# Editing a minibinder against a MarR family regulator

The starting design is a helical, 94-residue minibinder set against a MarR family DNA-binding transcriptional regulator from Alphaproteobacteria. All structures and effects on binding are computed, and none has been tested experimentally.

Target sequence: METIRTCISFQASAAAKTIARLSRNRLTPHGVTPIQFAVLQAVSEAEHQTAADIGAALMIDSATIVGVIDRLSAMDLIARAPDLTDRRINRLSLTAQGRAALPAMQAAMDALNAEVDSALGASAPDVRSSLQGLASLQLLQKD

Starting design: SKEEAYEKIQKLIDKGEDKIEEILEIYEEIEDYENLVDAIIEYAFYGSDPKTFEKLIEKYLKYFKKKDAEGFLKNEKLPKKLQKKLRKVIKESQ

The predicted pose of the binder on its target:
Amino acid sequence: METIRTCISFQASAAAKTIARLSRNRLTPHGVTPIQFAVLQAVSEAEHQTAADIGAALMIDSATIVGVIDRLSAMDLIARAPDLTDRRINRLSLTAQGRAALPAMQAAMDALNAEVDSALGASAPDVRSSLQGLASLQLLQKD
Amino acid sequence: SKEEAYEKIQKLIDKGEDKIEEILEIYEEIEDYENLVDAIIEYAFYGSDPKTFEKLIEKYLKYFKKKDAEGFLKNEKLPKKLQKKLRKVIKESQ
């Protein structure tokens, strides 16, 4: 290893911290955090998901995701409804207020995505593809 | 105003993670408790200083509910004194 700055663990962490800070900056005027936006966006893509479905999609543990959803419900952005076939299961949907607010948040994040793509230049598609590969990376285990 | 507070928060965010304490004080002042709690959770994911994170949990403990405390206990290495406080939050909540 040449230096810690070339270690994949440090590089991934530094990149994540940078993008998270930029995301927080752009979402603050819209009254949400990046984790709250991620939940809203995931619910908008396929309504009637459970909290477990959202947590799995975002790689967030069940206690944390339920806490975030509770706060979004208190903000009147997400609603829970019992599943029609098993009333012990709650399905998530956006409220009317959530559906009204989401486009401005999406536009802010779309602008950030475009700014990041511009900064990466011709490398942007490869970088995004590589990040997806890292998120799903599976190495052969010993034993 | 809320808008003025968010503008101040944006400027502090641009200065870096060492401004998280000032950011949370602004959220508390405007009574934005939802963003206050989720900002602490964001710091758990992306923050670089475990001692700062411990300080934030202790200072803002009264705003955490059962699931928040469960998440912190599951995902974070915390001093035993703080773990005891978080378990008390769980016992006194639903």

Binder helix 1 lies along the target from R21 to G31. Helix 3 crosses the target's T33 to Q36 segment, reaching R71 at one end and A16 and A20 at the other. Helix 5 meets the target between D61 and R71.

Each trial edits the incumbent, the best binder so far, and edits carry forward only when the variant is predicted to improve on it.

## Trial 1

The edits are Y to F at position 6 and Y to K at position 46. Y6 rests on target T28, P29 and G31, and Y46 on target A16 and A20. The variant is predicted to bind far more loosely than the incumbent.

F6 keeps its contacts, but K46 leaves the alanines and approaches target R24. Lost packing and charge repulsion are plausible causes, though neither edit is isolated.

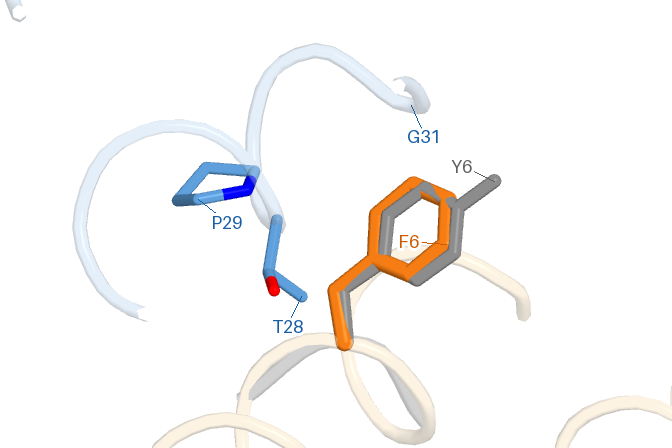
Y to F at position 6, with the old side chain gray, the new one orange, and target T28, P29 and G31 blue. Dashes in these pictures mark polar contacts in a single prediction; the text counts only contacts that most of the models share.

## Trial 2

D to A at position 14 comes with G to L at position 47. D14 hydrogen-bonds to target N25, while loop residue G47 grazes target K17. The binder's predicted hold is much weaker. The model cannot place it reliably, leaving the cause open.

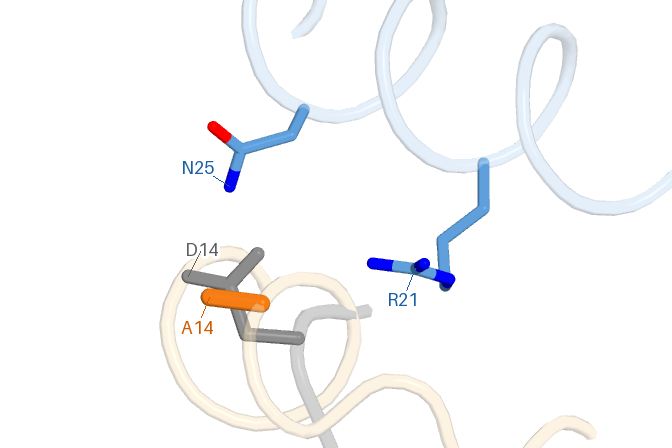
D to A at position 14, beside target R21 and N25.

## Trial 3

Here we have I to T at position 13 and F to I at position 64. I13 lies against target R21, R24 and N25; loop residue F64 has no stable partner. The pair strengthens predicted binding and carries forward.

T13 keeps the packing and hydrogen-bonds to target R24, while I64 stays uninvolved. Binder E42 trades its bond to the target I35 backbone for a salt bridge with R24. A hydroxyl probably suits this polar patch, although position 64 may contribute.

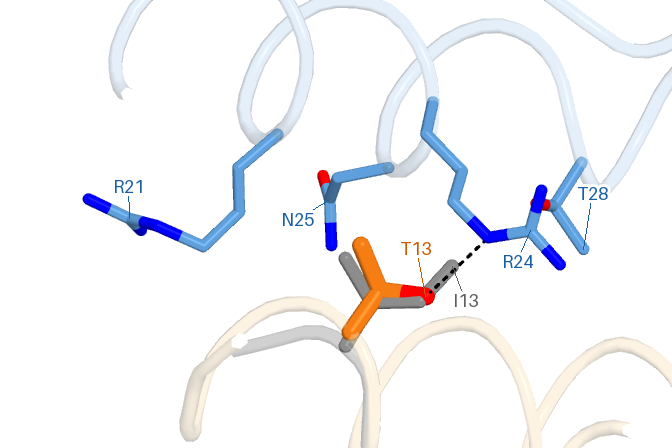
I to T at position 13, among target R21, R24, N25 and T28.

## Trial 4

D to E at position 38 accompanies F to Q at position 45. D38 touches target T33, hydrogen-bonds to Q36 and salt-bridges R71; F45 covers target I35 and I60. The result is a far looser binder in the model, with no dependable placement. Glutamate may overshoot a closely spaced polar network, but Q45 could share the blame.

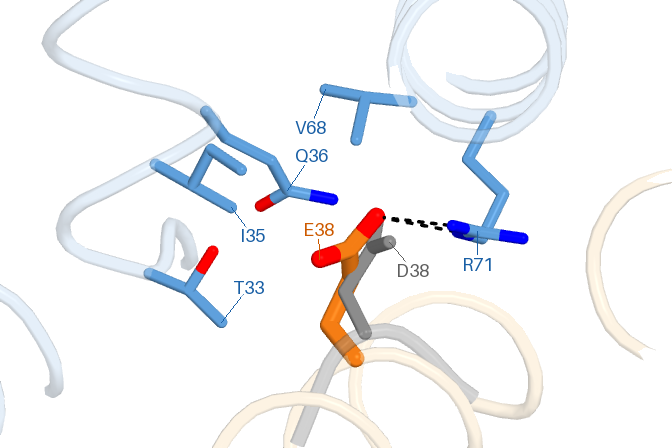
D to E at position 38, near target T33, Q36 and R71.

## Trial 5

Helix 3 receives E to K at position 34 and A to T at position 39. E34 leans on target R71 and M75, and A39 brushes target R24 and T33. Binding is expected to be much looser. The geometry is uncertain, though lysine beside target R71 could be repelled.

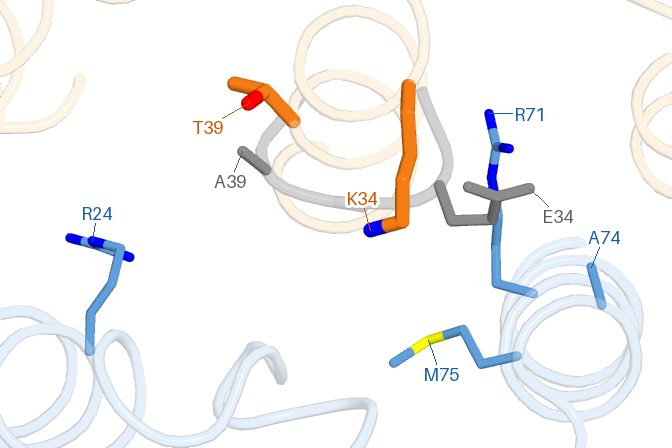
E to K at position 34 and A to T at position 39, with target R24, R71 and M75.

## Trial 6

Y to R at position 27 joins F to H at position 45. Y27, on helix 2, hydrogen-bonds to target R24, and F45 sits on target I35 and I60. The modelled grip is far weaker.

R27 only skims target T28, and H45 makes no lasting contact. Arginine probably suits the basic surroundings poorly, as histidine may the hydrophobic patch.

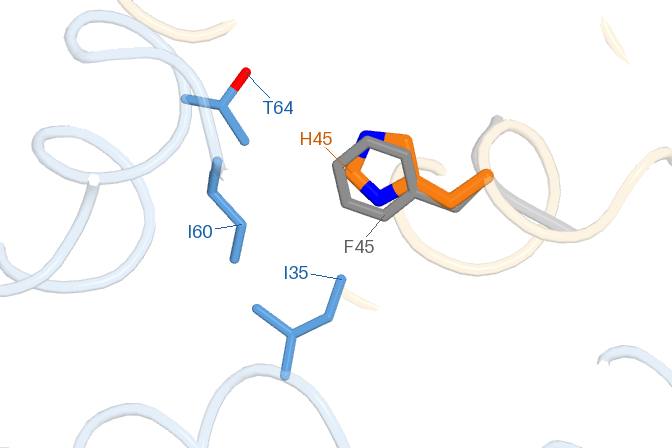
F to H at position 45, with target I35, I60 and T64.

## Trial 7

The edits are Y to R at position 6 and N to D at position 35. Y6 touches target T28 and G31; N35 touches target T33 and hydrogen-bonds to Q36 and the G31 backbone. Together the edits sharply weaken predicted binding.

No convincing complex emerges. Aspartate lacks asparagine's hydrogen-bond donor, which may matter, as may the lost ring.

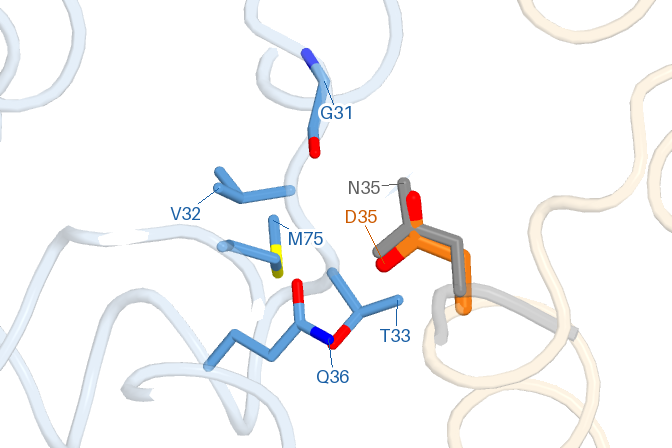
N to D at position 35, overlaid on the earlier pose, with target G31, T33 and Q36.

## Trial 8

I to V at position 9 comes with F to L at position 45. I9 contacts target T28, and F45 target I35 and I60. The resulting binder is predicted to be about as tight as the incumbent, which stays.

V9 still reaches T28, while L45 scarcely meets I35. Binder D38 gains packing on target I35, and binder E42 swaps its salt bridge for the I35 backbone bond. These shifts may compensate, or the ring may be dispensable.

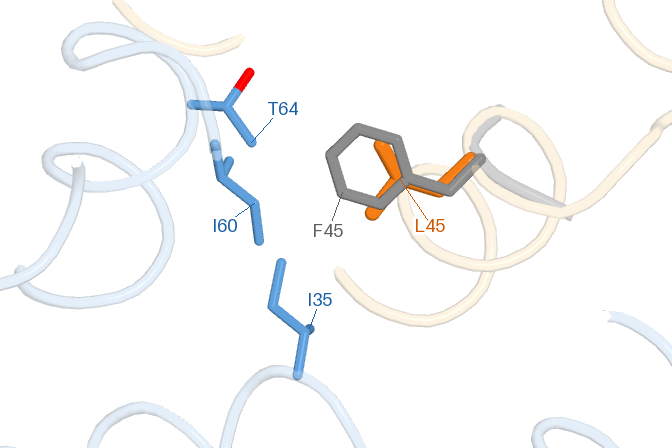
F to L at position 45, with target I35, I60 and T64.

## Trial 9

The single edit is A to S at position 39, where alanine lightly touches target R24 and T33. The variant is predicted to bind more tightly and becomes the incumbent.

S39 hydrogen-bonds to target R24. The likely advantage is a new partner for the arginine with little added bulk.

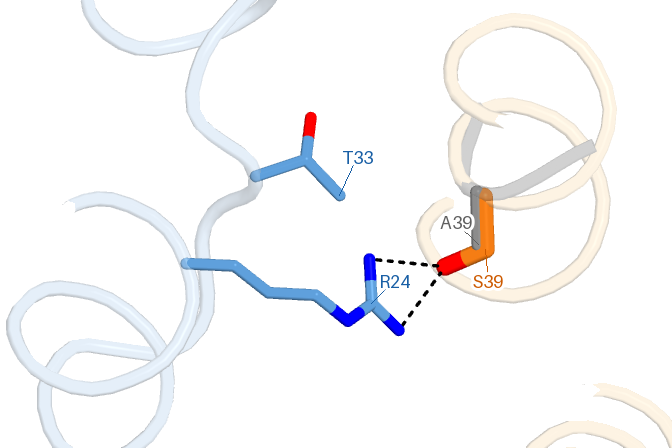
A to S at position 39, beside target R24 and T33.

## Trial 10

N to P at position 35 accompanies E to D at position 42. N35 hydrogen-bonds to target G31 and Q36; E42 salt-bridges target R24 and touches P34. The computed hold is far weaker, with no settled pose. Proline removes the side-chain amide and may distort helix 3, while aspartate may fall short of R24.

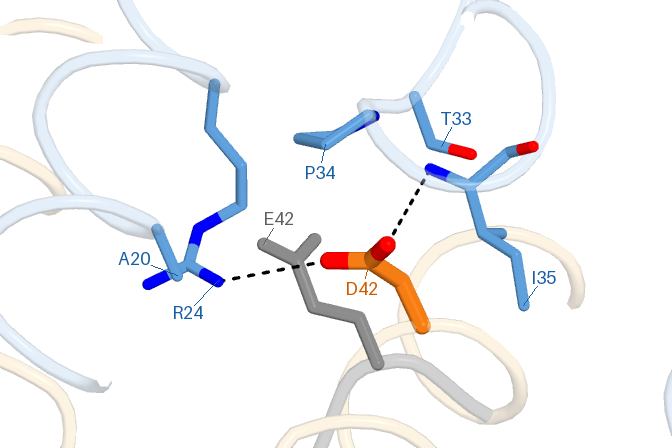
E to D at position 42, near target R24, P34 and I35.

## Trial 11

I to M at position 23 joins K to W at position 67. I23, on helix 2, grazes target R24; K67 lies on target A63 and V66. The pair leaves predicted binding essentially unchanged and is dropped.

M23 now presses against R24, and W67 keeps lysine's partners, so the larger ring apparently adds little. Binder E42 again exchanges its salt bridge for the backbone bond.

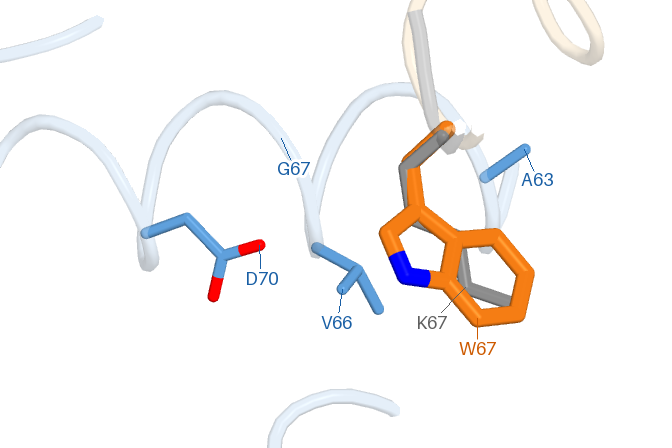
K to W at position 67, beside target A63 and V66.

## Trial 12

Next come Y to F at position 27 and F to W at position 45. Y27 now only brushes target R24 and T28, while F45 spans target I35 and I60. The result is a looser binder in the model.

F27 grazes R24, and W45 keeps I60 but loses I35. Tryptophan may fit this patch poorly, though the missing hydroxyl could also count.

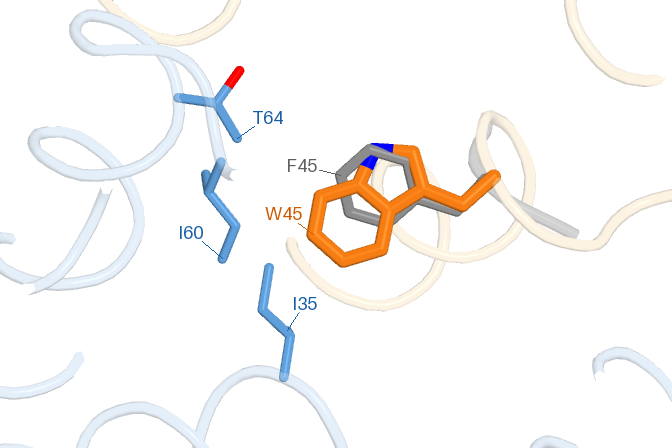
F to W at position 45, with target I35, I60 and T64.

## Trial 13

I to N at position 9 comes with Y to F at position 46. I9 rests on target T28, and Y46 on target A16 and A20. Binding is expected to be far looser. Without a trustworthy pose, contacts cannot explain the loss.

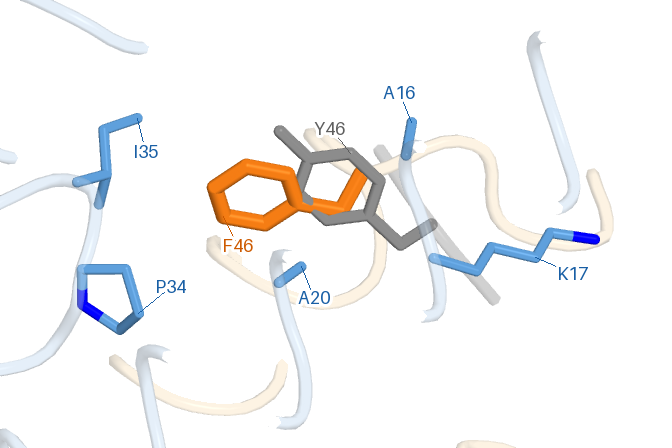
Y to F at position 46, near target A16, K17 and A20.

## Trial 14

The edits are D to Q at position 32 and K to S at position 67. Loop residue D32 has no regular target partner; K67 touches target A63 and V66. The predicted hold is stronger, and both edits enter the incumbent.

S67 keeps V66 and hydrogen-bonds to the target G67 backbone, while Q32 remains unengaged. Binder D14 gains a salt bridge to target R21, and binder E42 a hydrogen bond to target T33. A short polar side chain may seat helix 5 better, but Q32 cannot be discounted.

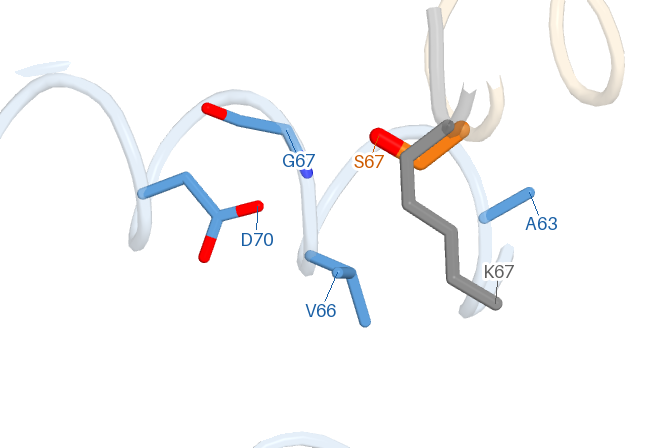
K to S at position 67, with target A63, V66 and G67.

## Trial 15

E to A at position 42 accompanies Y to I at position 46. E42 bonds to target R24, T33 and the I35 backbone; Y46 covers target A16 and A20. The pair greatly weakens modelled binding.

A42 loses touch with the target, and I46 shifts to target K17. The cost probably reflects the lost polar network, the uncovered alanines, or both.

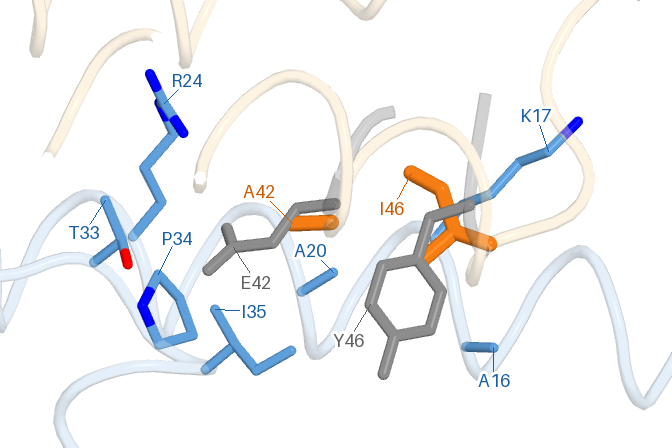
E to A at position 42 and Y to I at position 46, with target A16, A20, R24, T33 and I35.

## Trial 16

E to I at position 42 joins K to L at position 74. E42 holds the same network, and K74 lies against target D61. The resulting binder is predicted to be far looser. Its placement is unresolved, but both hydrophobic replacements plausibly leave charged target groups without partners.

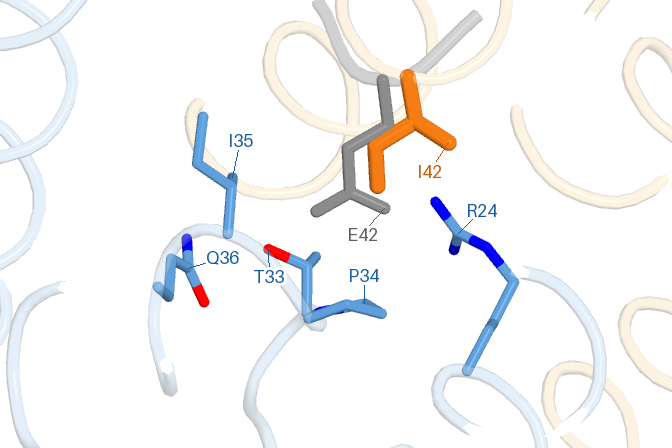
E to I at position 42, overlaid on the earlier pose, with target R24, T33 and I35.

## Trial 17

Y to V at position 6 comes with Y to N at position 27. Y6 covers target T28, P29 and G31; Y27 skims target R24 and T28. Predicted binding is much looser, with no reliable arrangement. Smaller side chains may sacrifice packing at the interface or within the binder.

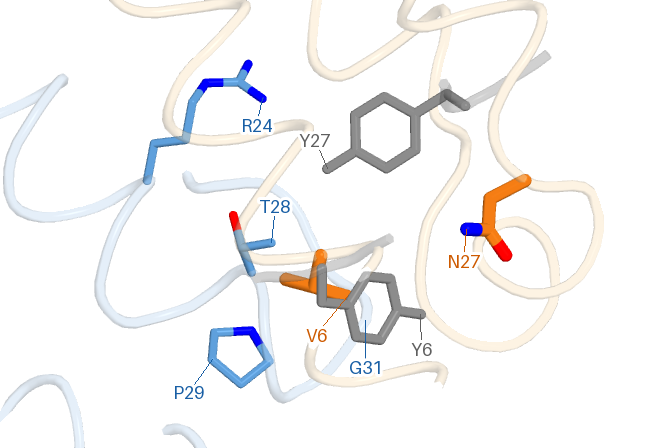
Y to V at position 6 and Y to N at position 27, overlaid on the earlier pose, with target R24, T28, P29 and G31.

## Trial 18

Helix 5 receives D to R at position 68 and E to M at position 70. D68 salt-bridges target R71, while E70 hardly reaches target A63. The computed hold is far weaker. The pose is uncertain, but replacing attraction to R71 with repulsion is a plausible cause.

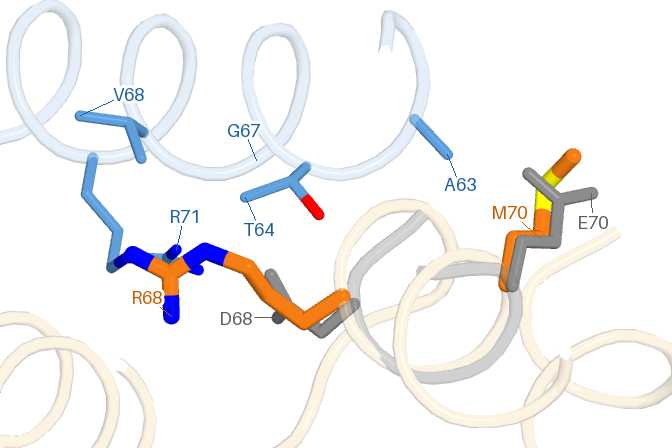
D to R at position 68 and E to M at position 70, overlaid on the earlier pose, with target A63 and R71.

## What this target wants

The best design comes from trial 14. It carries T13, Q32, S39, I64 and S67, has a confidently modelled interface, and is predicted to bind far better than the start.

Final design: SKEEAYEKIQKLTDKGEDKIEEILEIYEEIEQYENLVDSIIEYAFYGSDPKTFEKLIEKYLKYIKKSDAEGFLKNEKLPKKLQKKLRKVIKESQ

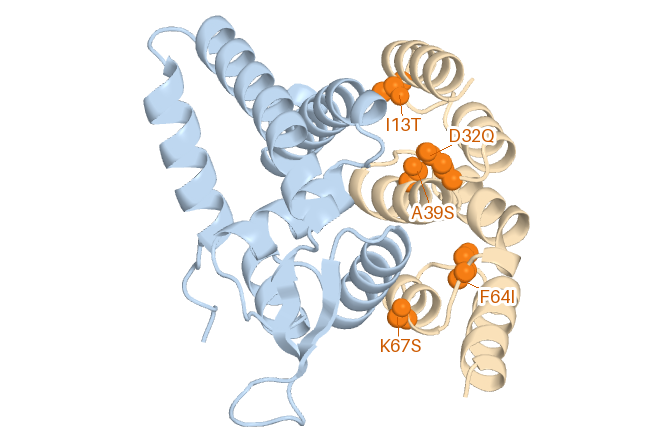
The final complex, with the target pale blue, the binder pale orange, and side chains changed from the start as orange spheres.

The predictions favor acidic and polar partners for the target's arginines. Binder E34, D38 and D68 surround target R71, binder S39 and E42 engage target R24, and binder D14 meets target R21. Binder N35 ties helix 3 to target G31 and Q36.

Small hydroxyl side chains at binder positions 13, 39 and 67 accompany the gains, although only S39 is tested alone. Packing comes from binder Y6 and I9 near target T28, binder Y46 over the target alanines, and a hydrophobic residue at binder position 45, where leucine appears tolerated in place of phenylalanine.

The predictions disfavor variants that add positive charge near target R24 or R71, replace binder N35, D38 or E42, or put polar residues at binder positions 9 or 45. These warnings all come from paired edits, so the cost of each individual change remains an inference.